A protein surface crowded with charges poses an awkward problem for a binder. Water already solvates its acidic and basic groups well, so each one that is covered needs a suitable partner, and the few nonpolar side chains must be reached between them. The site in this case, on a GCN5-related N-acetyltransferase from the Terrabacteria group, was such a surface, and the binder was a helical miniprotein of 79 residues. Every structure and every effect on binding described here was computed, not measured.

The target sequence: MKIYYDHGKLKIRSMLEGDAQAIIEVFQSYGWNNKIETYLGYFRDQETDIRNVYIAEYDDKIAGYCTLLFDAQSGPWKKEGKPEISDLRVFDAYQQKGIGNILLDVIEKDVARFSDEITLAVGLHYGYGNAQRLYVKRGYVPDGSGVWYNSEVLEQYAECCNDDSLVLYMNKKLR

The starting binder sequence: GDDSSSSSDRAEEIERLFQQAVAAVQQALGLSDEQIDEVVRQVMERAEGDPSRAYKRMHRLAVRAAAGDAPPHVLRLAQ

This is the structural model for those sequences.
């Protein structure tokens, strides 16, 4: 287990296997039926150097998480070995405490040890509005390829569903 | 310009950096030649044979090994 940040009530650490169940229980308490297989997959990816997982604990309770995929598998940097932030989540009860910013501080510092840049895809629907603002304020900029849907550039005038598959890719230089 | 020569120089640079990272991982974790060969095989498989992606993966392993946070699947090879 690696500790990235430990100050006041907030700790950010690497993922433990038991966190998969704990995360599911938090989602269930909000009425969401997220699949444990996703989080078990994150843990296995962390063990095999596919992904880092950053767990935020507040007052010793899971408050959020974010993952960093070391080699982006979709989008404009597909299979170029460029790291991608994936699945940033701060649970509702823990919002407005700066946890998302501190997660990104930790991740950007960690990634800067081995990469001069970091990337992400952010959803476009209203549920991603806070994330969009956060990334822009932190200096992430669109890569210039426009909007993507279902892992492909969305052509001008094309129809799509305004769902989680509708994203904008952004990047930031770290060095 | 000499794009052909520039590409060859880049490929040679990537190979050199890759071998430096391999040596760094082997030294940091005390791996035998057989153990580091298995790490290299896994890195090449993951990178789908792409020299640039392989270097990025090996470099990250070297950085992590030097910091004492090498991933578990590599540490198990050192047993």
């Amino acid at each position: 287990m690696k500790i990235y940040y430990d100050h006041g009530k907030l700790k950010i650490r690497s993922m433990l296997e038991g966190d998969a169940q704990a995360i599911i229980e938090v989602f269930q308490s909000y009425g969401w039926n997220n699949k444990i297989e996703t989080y078990l997959g994150y843990f296995r990816d962390q063990e095999t150097d596919i992904r880092n997982v950053y767990i935020a604990e507040y007052d010793d309770k899971i408050a959020g998480y974010c993952t960093l995929l070391f080699d982006a598998q979709s989008g404009p940097w597909k299979k170029e070995g460029k790291p991608e932030i994936s699945d940033l989540r701060v649970f509702d009860a823990y919002q407005q405490k700066g946890i998302g910013n501190i997660l990104l501080d930790v991740i950007e510092k960690d990634v800067a040890r081995f990469s001069d840049e970091i990337t992400l895809a952010v959803g476009l629907h209203y549920g991603y509005g806070n994330a969009q603002r956060l990334y822009v304020k932190r200096g992430y900029v669109p890569d210039g390829s426009g909007v993507w849907y279902n892992s492909e550039v969305l052509e001008q005038y094309a129809e799509c569903c305004n769902d989680d598959s509708l994203v904008l890719y952004m990047n930031k230089k770290l060095r | 310009g000499d794009d052909s020569s520039s590409s060859s120089d880049r490929a040679e640079e990537i190979e050199r950096l890759f071998q430096q990272a391999v040596a760094a991982v082997q030294q940091a974790l005390g791996l035998s030649d057989e153990q580091i060969d298995e790490v290299v095989r896994q890195v090449m498989e993951r990178a789908e044979g792409d020299p640039s992606r392989a270097y990025k993966r090996m470099h990250r392993l070297a950085v992590r090994a030097a910091a004492g946070d090498a991933p578990p699947h590599v540490l198990r090879l050192a047993q």

In the starting model, the binder's third helix supplied much of the interface. Its R57, R60 and R64 gathered around target D49, its H59 and R60 lay against target F114, and its R53 paired with target D71. On one side of this helix, binder R46 and E48 met target I50 and K79, respectively. On the other, binder D69 paired with target K2 and R113, and the fourth helix rested by target E47 and T48.

The first round tested H73V, and the predicted verdict was beneficial. In the binder's fourth helix, H73 had leaned on target T48 and hydrogen bonded to the backbone of target E47. Valine kept the T48 contact and the bond between the two main chains, giving up the histidine's additional bond to E47. Elsewhere, binder R57 gained a salt bridge to target D49, although binder R64 and D69 came near target residues of their own charge, R113 and D110. A compact nonpolar side chain apparently served better here than a polar ring, and V73 was carried forward.

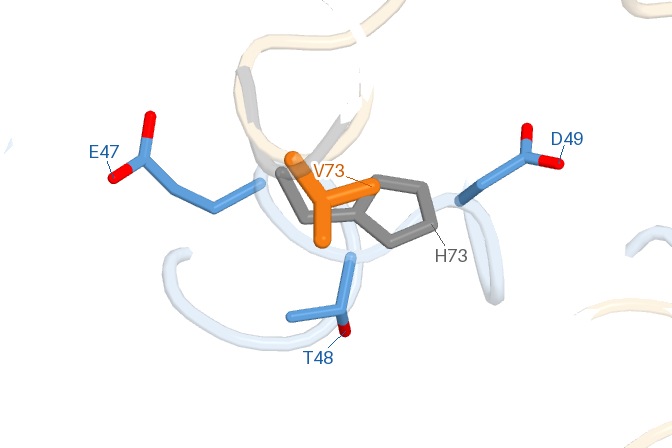
H73V beside target E47, T48 and D49, with the old side chain in gray, the new one in orange and the target's residues in blue. Each close-up shows one of several predicted models, with close polar atoms joined by dashes; only those that persist from model to model count as bonds in the text.

The second round brought L61Y, and predicted affinity worsened sharply. L61, on the binder's third helix, had only grazed target D49, whereas tyrosine pressed against it. The large ring may have crowded a carboxylate already engaged by the binder's arginines, or screened it from water without offering a countercharge. Leucine stayed.

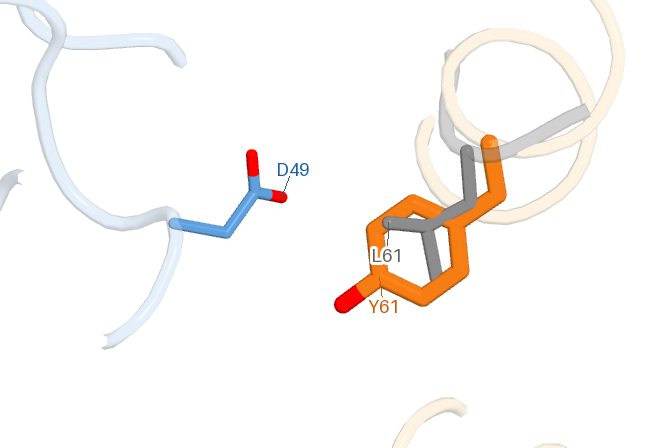
L61Y beside target D49.

For R64D, in the third round, the model expected binding to fall. Reversing this charge on the third helix exchanged a salt bridge to target D49 for one to target R113, which the arginine had approached unfavorably. However, binder D69 lost its own bridge to R113, and binder R57 lost its hydrogen bond to the D49 backbone. The new acid seemed to have displaced an existing partner, a cost that new bonds from binder R46 to the backbone of target T48 and D49 did not repay. The change was dropped.

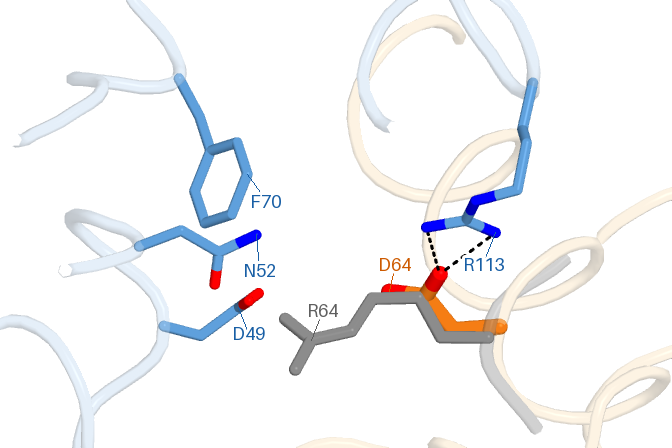
R64D among target D49, N52, F70 and R113.

The R46L variant of the fourth round was computed to be beneficial. From the binder's second helix, both arginine and leucine lay against target I50, and after the change binder E48 also nestled against target K79. Leucine offered a hydrocarbon surface to a hydrocarbon neighbor, and the gain may have come from no longer holding a charged group there. L46 joined V73 in the best design so far.

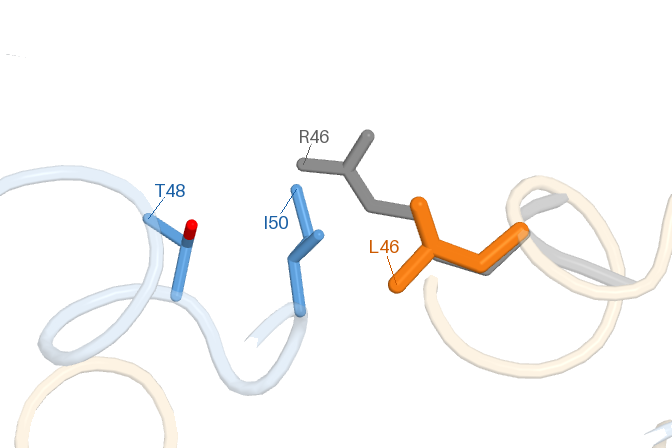
R46L beside target T48 and I50.

The fifth round combined L46F, E48S, R53K and R64K, and modelled affinity worsened greatly. The variant could not be placed reliably on the target, so its contacts were unknown. The original residues had provided the contact with target I50 and salt bridges to target K79, D71 and D49, respectively. Serine carries no charge, and lysine lacks arginine's broad array of hydrogen bond donors, so several pairings may have weakened together. No single change could be blamed, and none was kept.

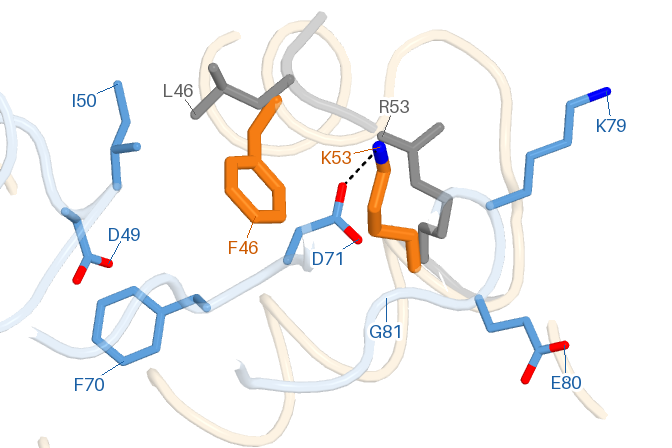
R53K and L46F near target I50, D71, K79 and E80.

For H59V, V63K, D69Q and P71K, in the sixth round, binding was expected to fall steeply. Again no dependable bound arrangement emerged. In the best design so far, H59 and V63 on the third helix touched target F114 and R113, while in the following loop D69 paired with target K2 and R113 and P71 touched target D49. Removing an acid and adding lysines near those basic residues plausibly created repulsion, although the effects could not be separated. The set was discarded.

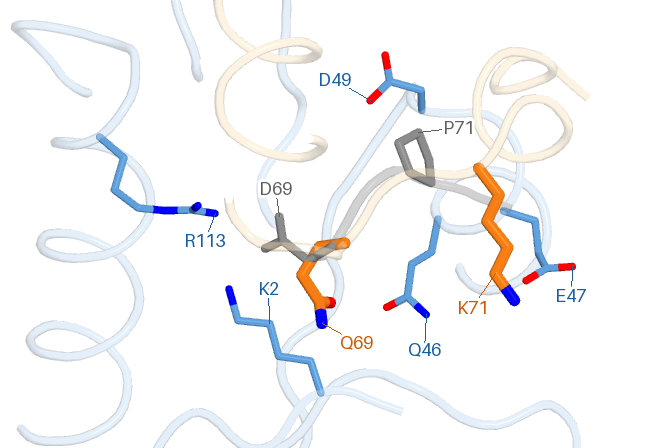
D69Q and P71K, with the variant superimposed on the earlier design's pose, near target K2, E47, D49 and R113.

The seventh round tested E45K, Y55Q, R64Y and D69E, and the computed verdict was beneficial. Binder positions 45 and 55, on the second and third helices, had no lasting contact with the target before or after, and E69 kept the partners of D69. The conspicuous difference lay at binder position 64. Arginine had bridged to target D49 while sitting near the positive R113, whereas tyrosine hydrogen bonded to target N52 and D110 and lay against D110, R113 and F114.

A neutral ring tipped with a hydroxyl suits such mixed surroundings, since it can cover nonpolar atoms while satisfying polar ones. That made Y64 a plausible source of the gain, although it was not tested alone. Binder E48 lost its close fit against target K79 but kept the salt bridge. All four changes were carried forward.

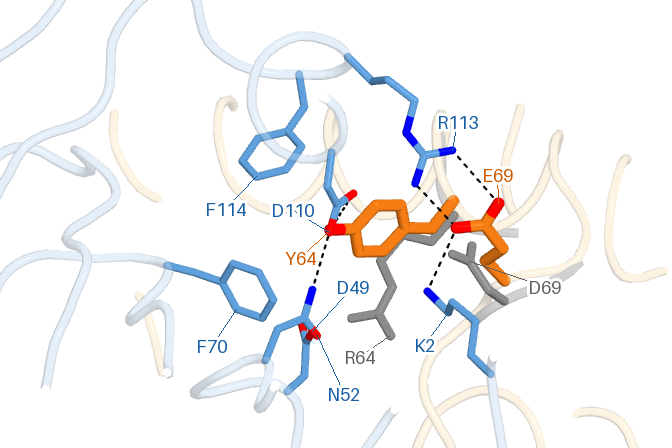
R64Y and D69E among target K2, D49, N52, D110, R113 and F114.

The eighth round brought E48D, S52E, L61I and Y64R, and predicted affinity worsened markedly. The restored arginine recovered its bridge to target D49 but gave up the tyrosine's network. Binder D48 did not hold target K79, E52 found no regular partner, just as serine had found none, and I61 still only brushed D49. Binder R53 also let go of target D71, K79 and E80, with binder R57 taking over the bridge to D71. Losing the tyrosine probably contributed, but the disturbance was too widespread to assign to one change. The variant was set aside.

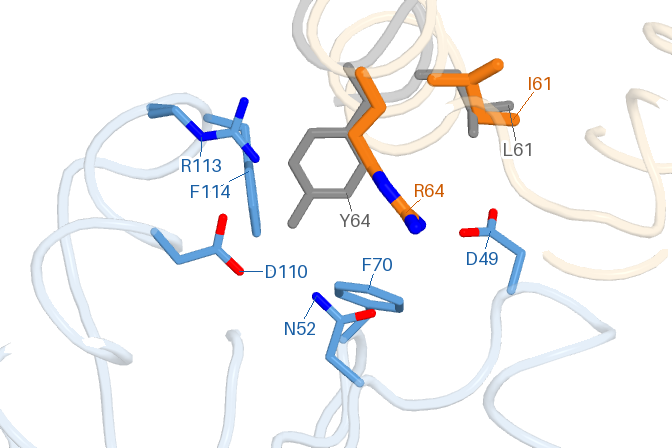
Y64R and L61I among target D49, N52, D110, R113 and F114.

For E48L, R60H, Y64I and P72A, in the ninth round, the model expected a large fall in binding. It gave no trustworthy complex, leaving only the former contacts as a guide. Leucine could not replace the salt bridge to target K79, nor isoleucine the hydrogen bonds to target N52 and D110, and alanine replaced a proline that touched target E47. Histidine, shorter and mostly neutral, was unlikely to match binder R60, which paired with target D49 while lying along F70 and F114. None of these changes was adopted.

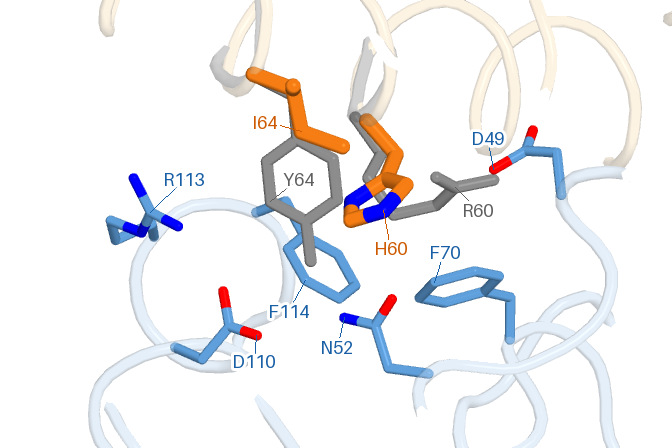
Y64I and R60H, with the variant superimposed on the earlier design's pose, near target D49, N52, F70, D110 and F114.

The L46Y variant of the tenth round was predicted to be inconsequential. Tyrosine did not sustain the leucine's contact with target I50, while binder E48 settled against target K79 and binder R53 bonded to the K79 backbone. Either these gains offset the loss, or the earlier benefit at this position owed more to removing arginine than to touching I50. L46 was retained.

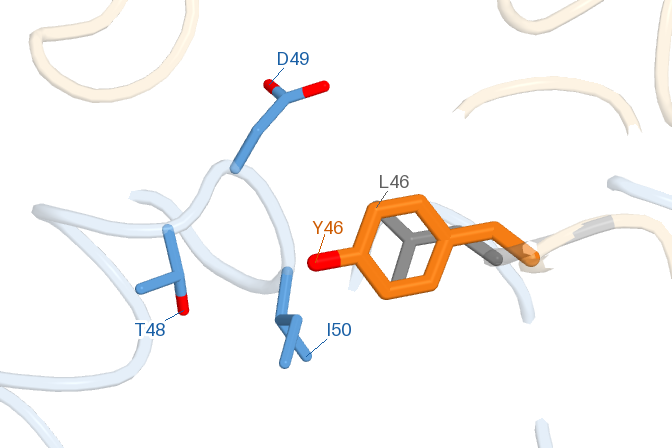
L46Y beside target T48, D49 and I50.

The eleventh round introduced P72T, and computed affinity was roughly maintained. The proline, at the start of the binder's fourth helix, had rested on target E47, whereas threonine made no persistent contact. That touch therefore seemed to contribute little, and the design kept P72.

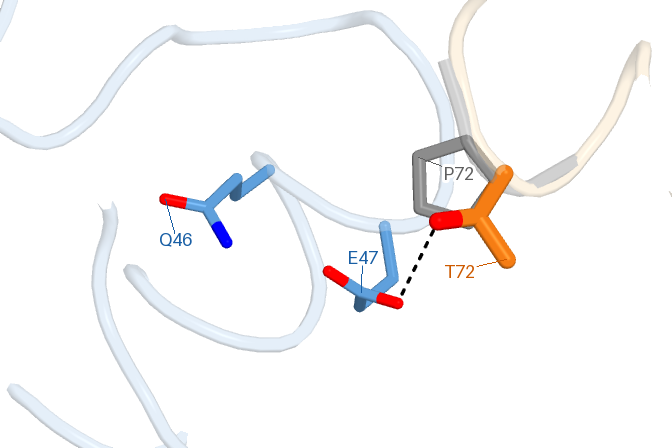
P72T beside target Q46 and E47.

For R53Y, R60I, V63I and E69D, in the twelfth round, binding was predicted to fall far, and the binder's placement became uncertain. V63I and E69D were conservative changes next to target R113. The other two removed the third helix's charges at positions that had paired with target D71 and D49, which made them the likelier causes, though neither was isolated. The best design so far stood.

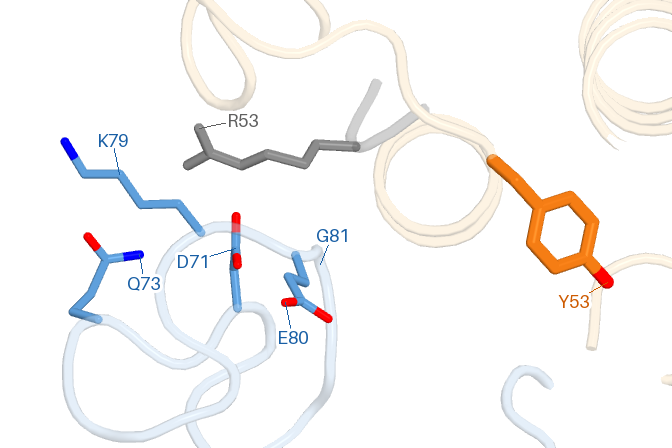
R53Y, with the variant superimposed on the earlier design's pose, near target D71, Q73, K79 and E80.

The thirteenth round tested E69M, and the modelled verdict was strongly detrimental. This loop glutamate had formed salt bridges with target K2 and R113, despite the nearby negative charge of target D110. With methionine, which has similar reach but no charge, the model found no convincing way to seat the binder. Because the change was made alone, it suggested that the acid was an anchor for the interface. E69 stayed.

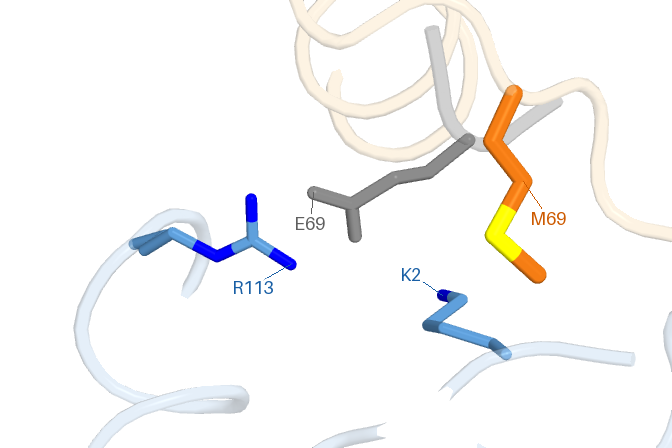
E69M, with the variant superimposed on the earlier design's pose, near target K2 and R113.

The fourteenth round brought E48D, and predicted affinity was about the same. The shorter acid still reached target K79 from the loop after the binder's second helix. This change alone therefore did not account for the loss in the eighth round, but it offered no clear gain and was not kept.

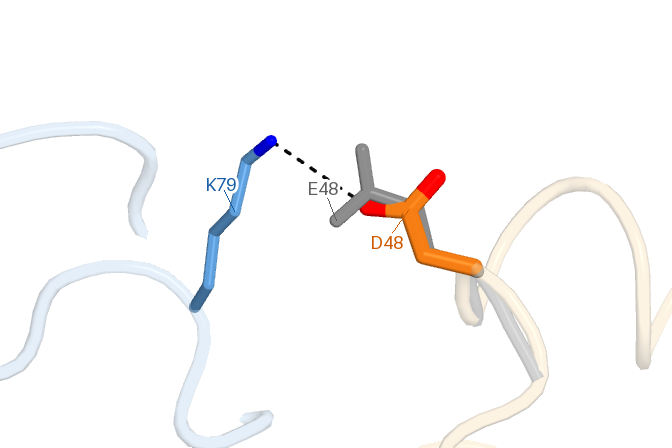
E48D beside target K79.

For E69D, in the fifteenth round, the model expected binding to hold. Aspartate preserved the bridges to target K2 and R113 and no longer sat close to target D110. Set beside the methionine result, this implied that charge mattered here much more than length, and that D69E had probably not driven the seventh round's gain. E69 remained.

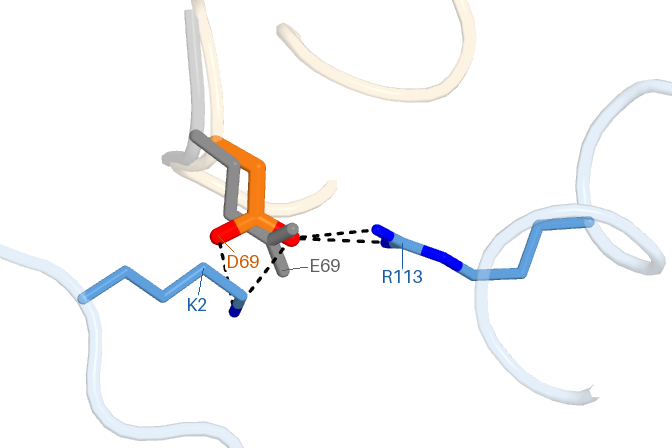
E69D beside target K2 and R113.

The best design overall was the one from the seventh round, carrying E45K, R46L, Y55Q, R64Y, D69E and H73V. It was predicted to bind far better than the starting design, and its interface was modelled with confidence.

The final binder sequence: GDDSSSSSDRAEEIERLFQQAVAAVQQALGLSDEQIDEVVRQVMKLAEGDPSRAQKRMHRLAVYAAAGEAPPVVLRLAQ

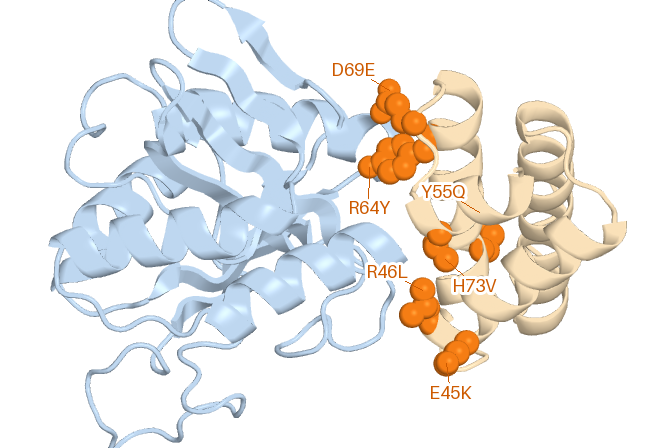
The whole final complex, with the target in pale blue, the binder in pale orange and the side chains that differ from the start as orange spheres.

Taken together, the predictions favored a binder that matched this target's charges locally. The clearest requirement was an acid, of either length, at binder position 69 facing target K2 and R113. Along the third helix, the favored design placed R53 at target D71, R57 and R60 at target D49, and a tyrosine at position 64 among target N52, D110, R113 and F114, although support for these came from contacts and combined changes. At the flanks, the predictions preferred valine to histidine at binder position 73 and leucine or tyrosine to arginine at 46, while accepting either acid at 48 and proline or threonine at 72. They argued against a bulky ring at 61, an acid at 64, an uncharged residue at 69, and replacing several salt-bridging residues at once.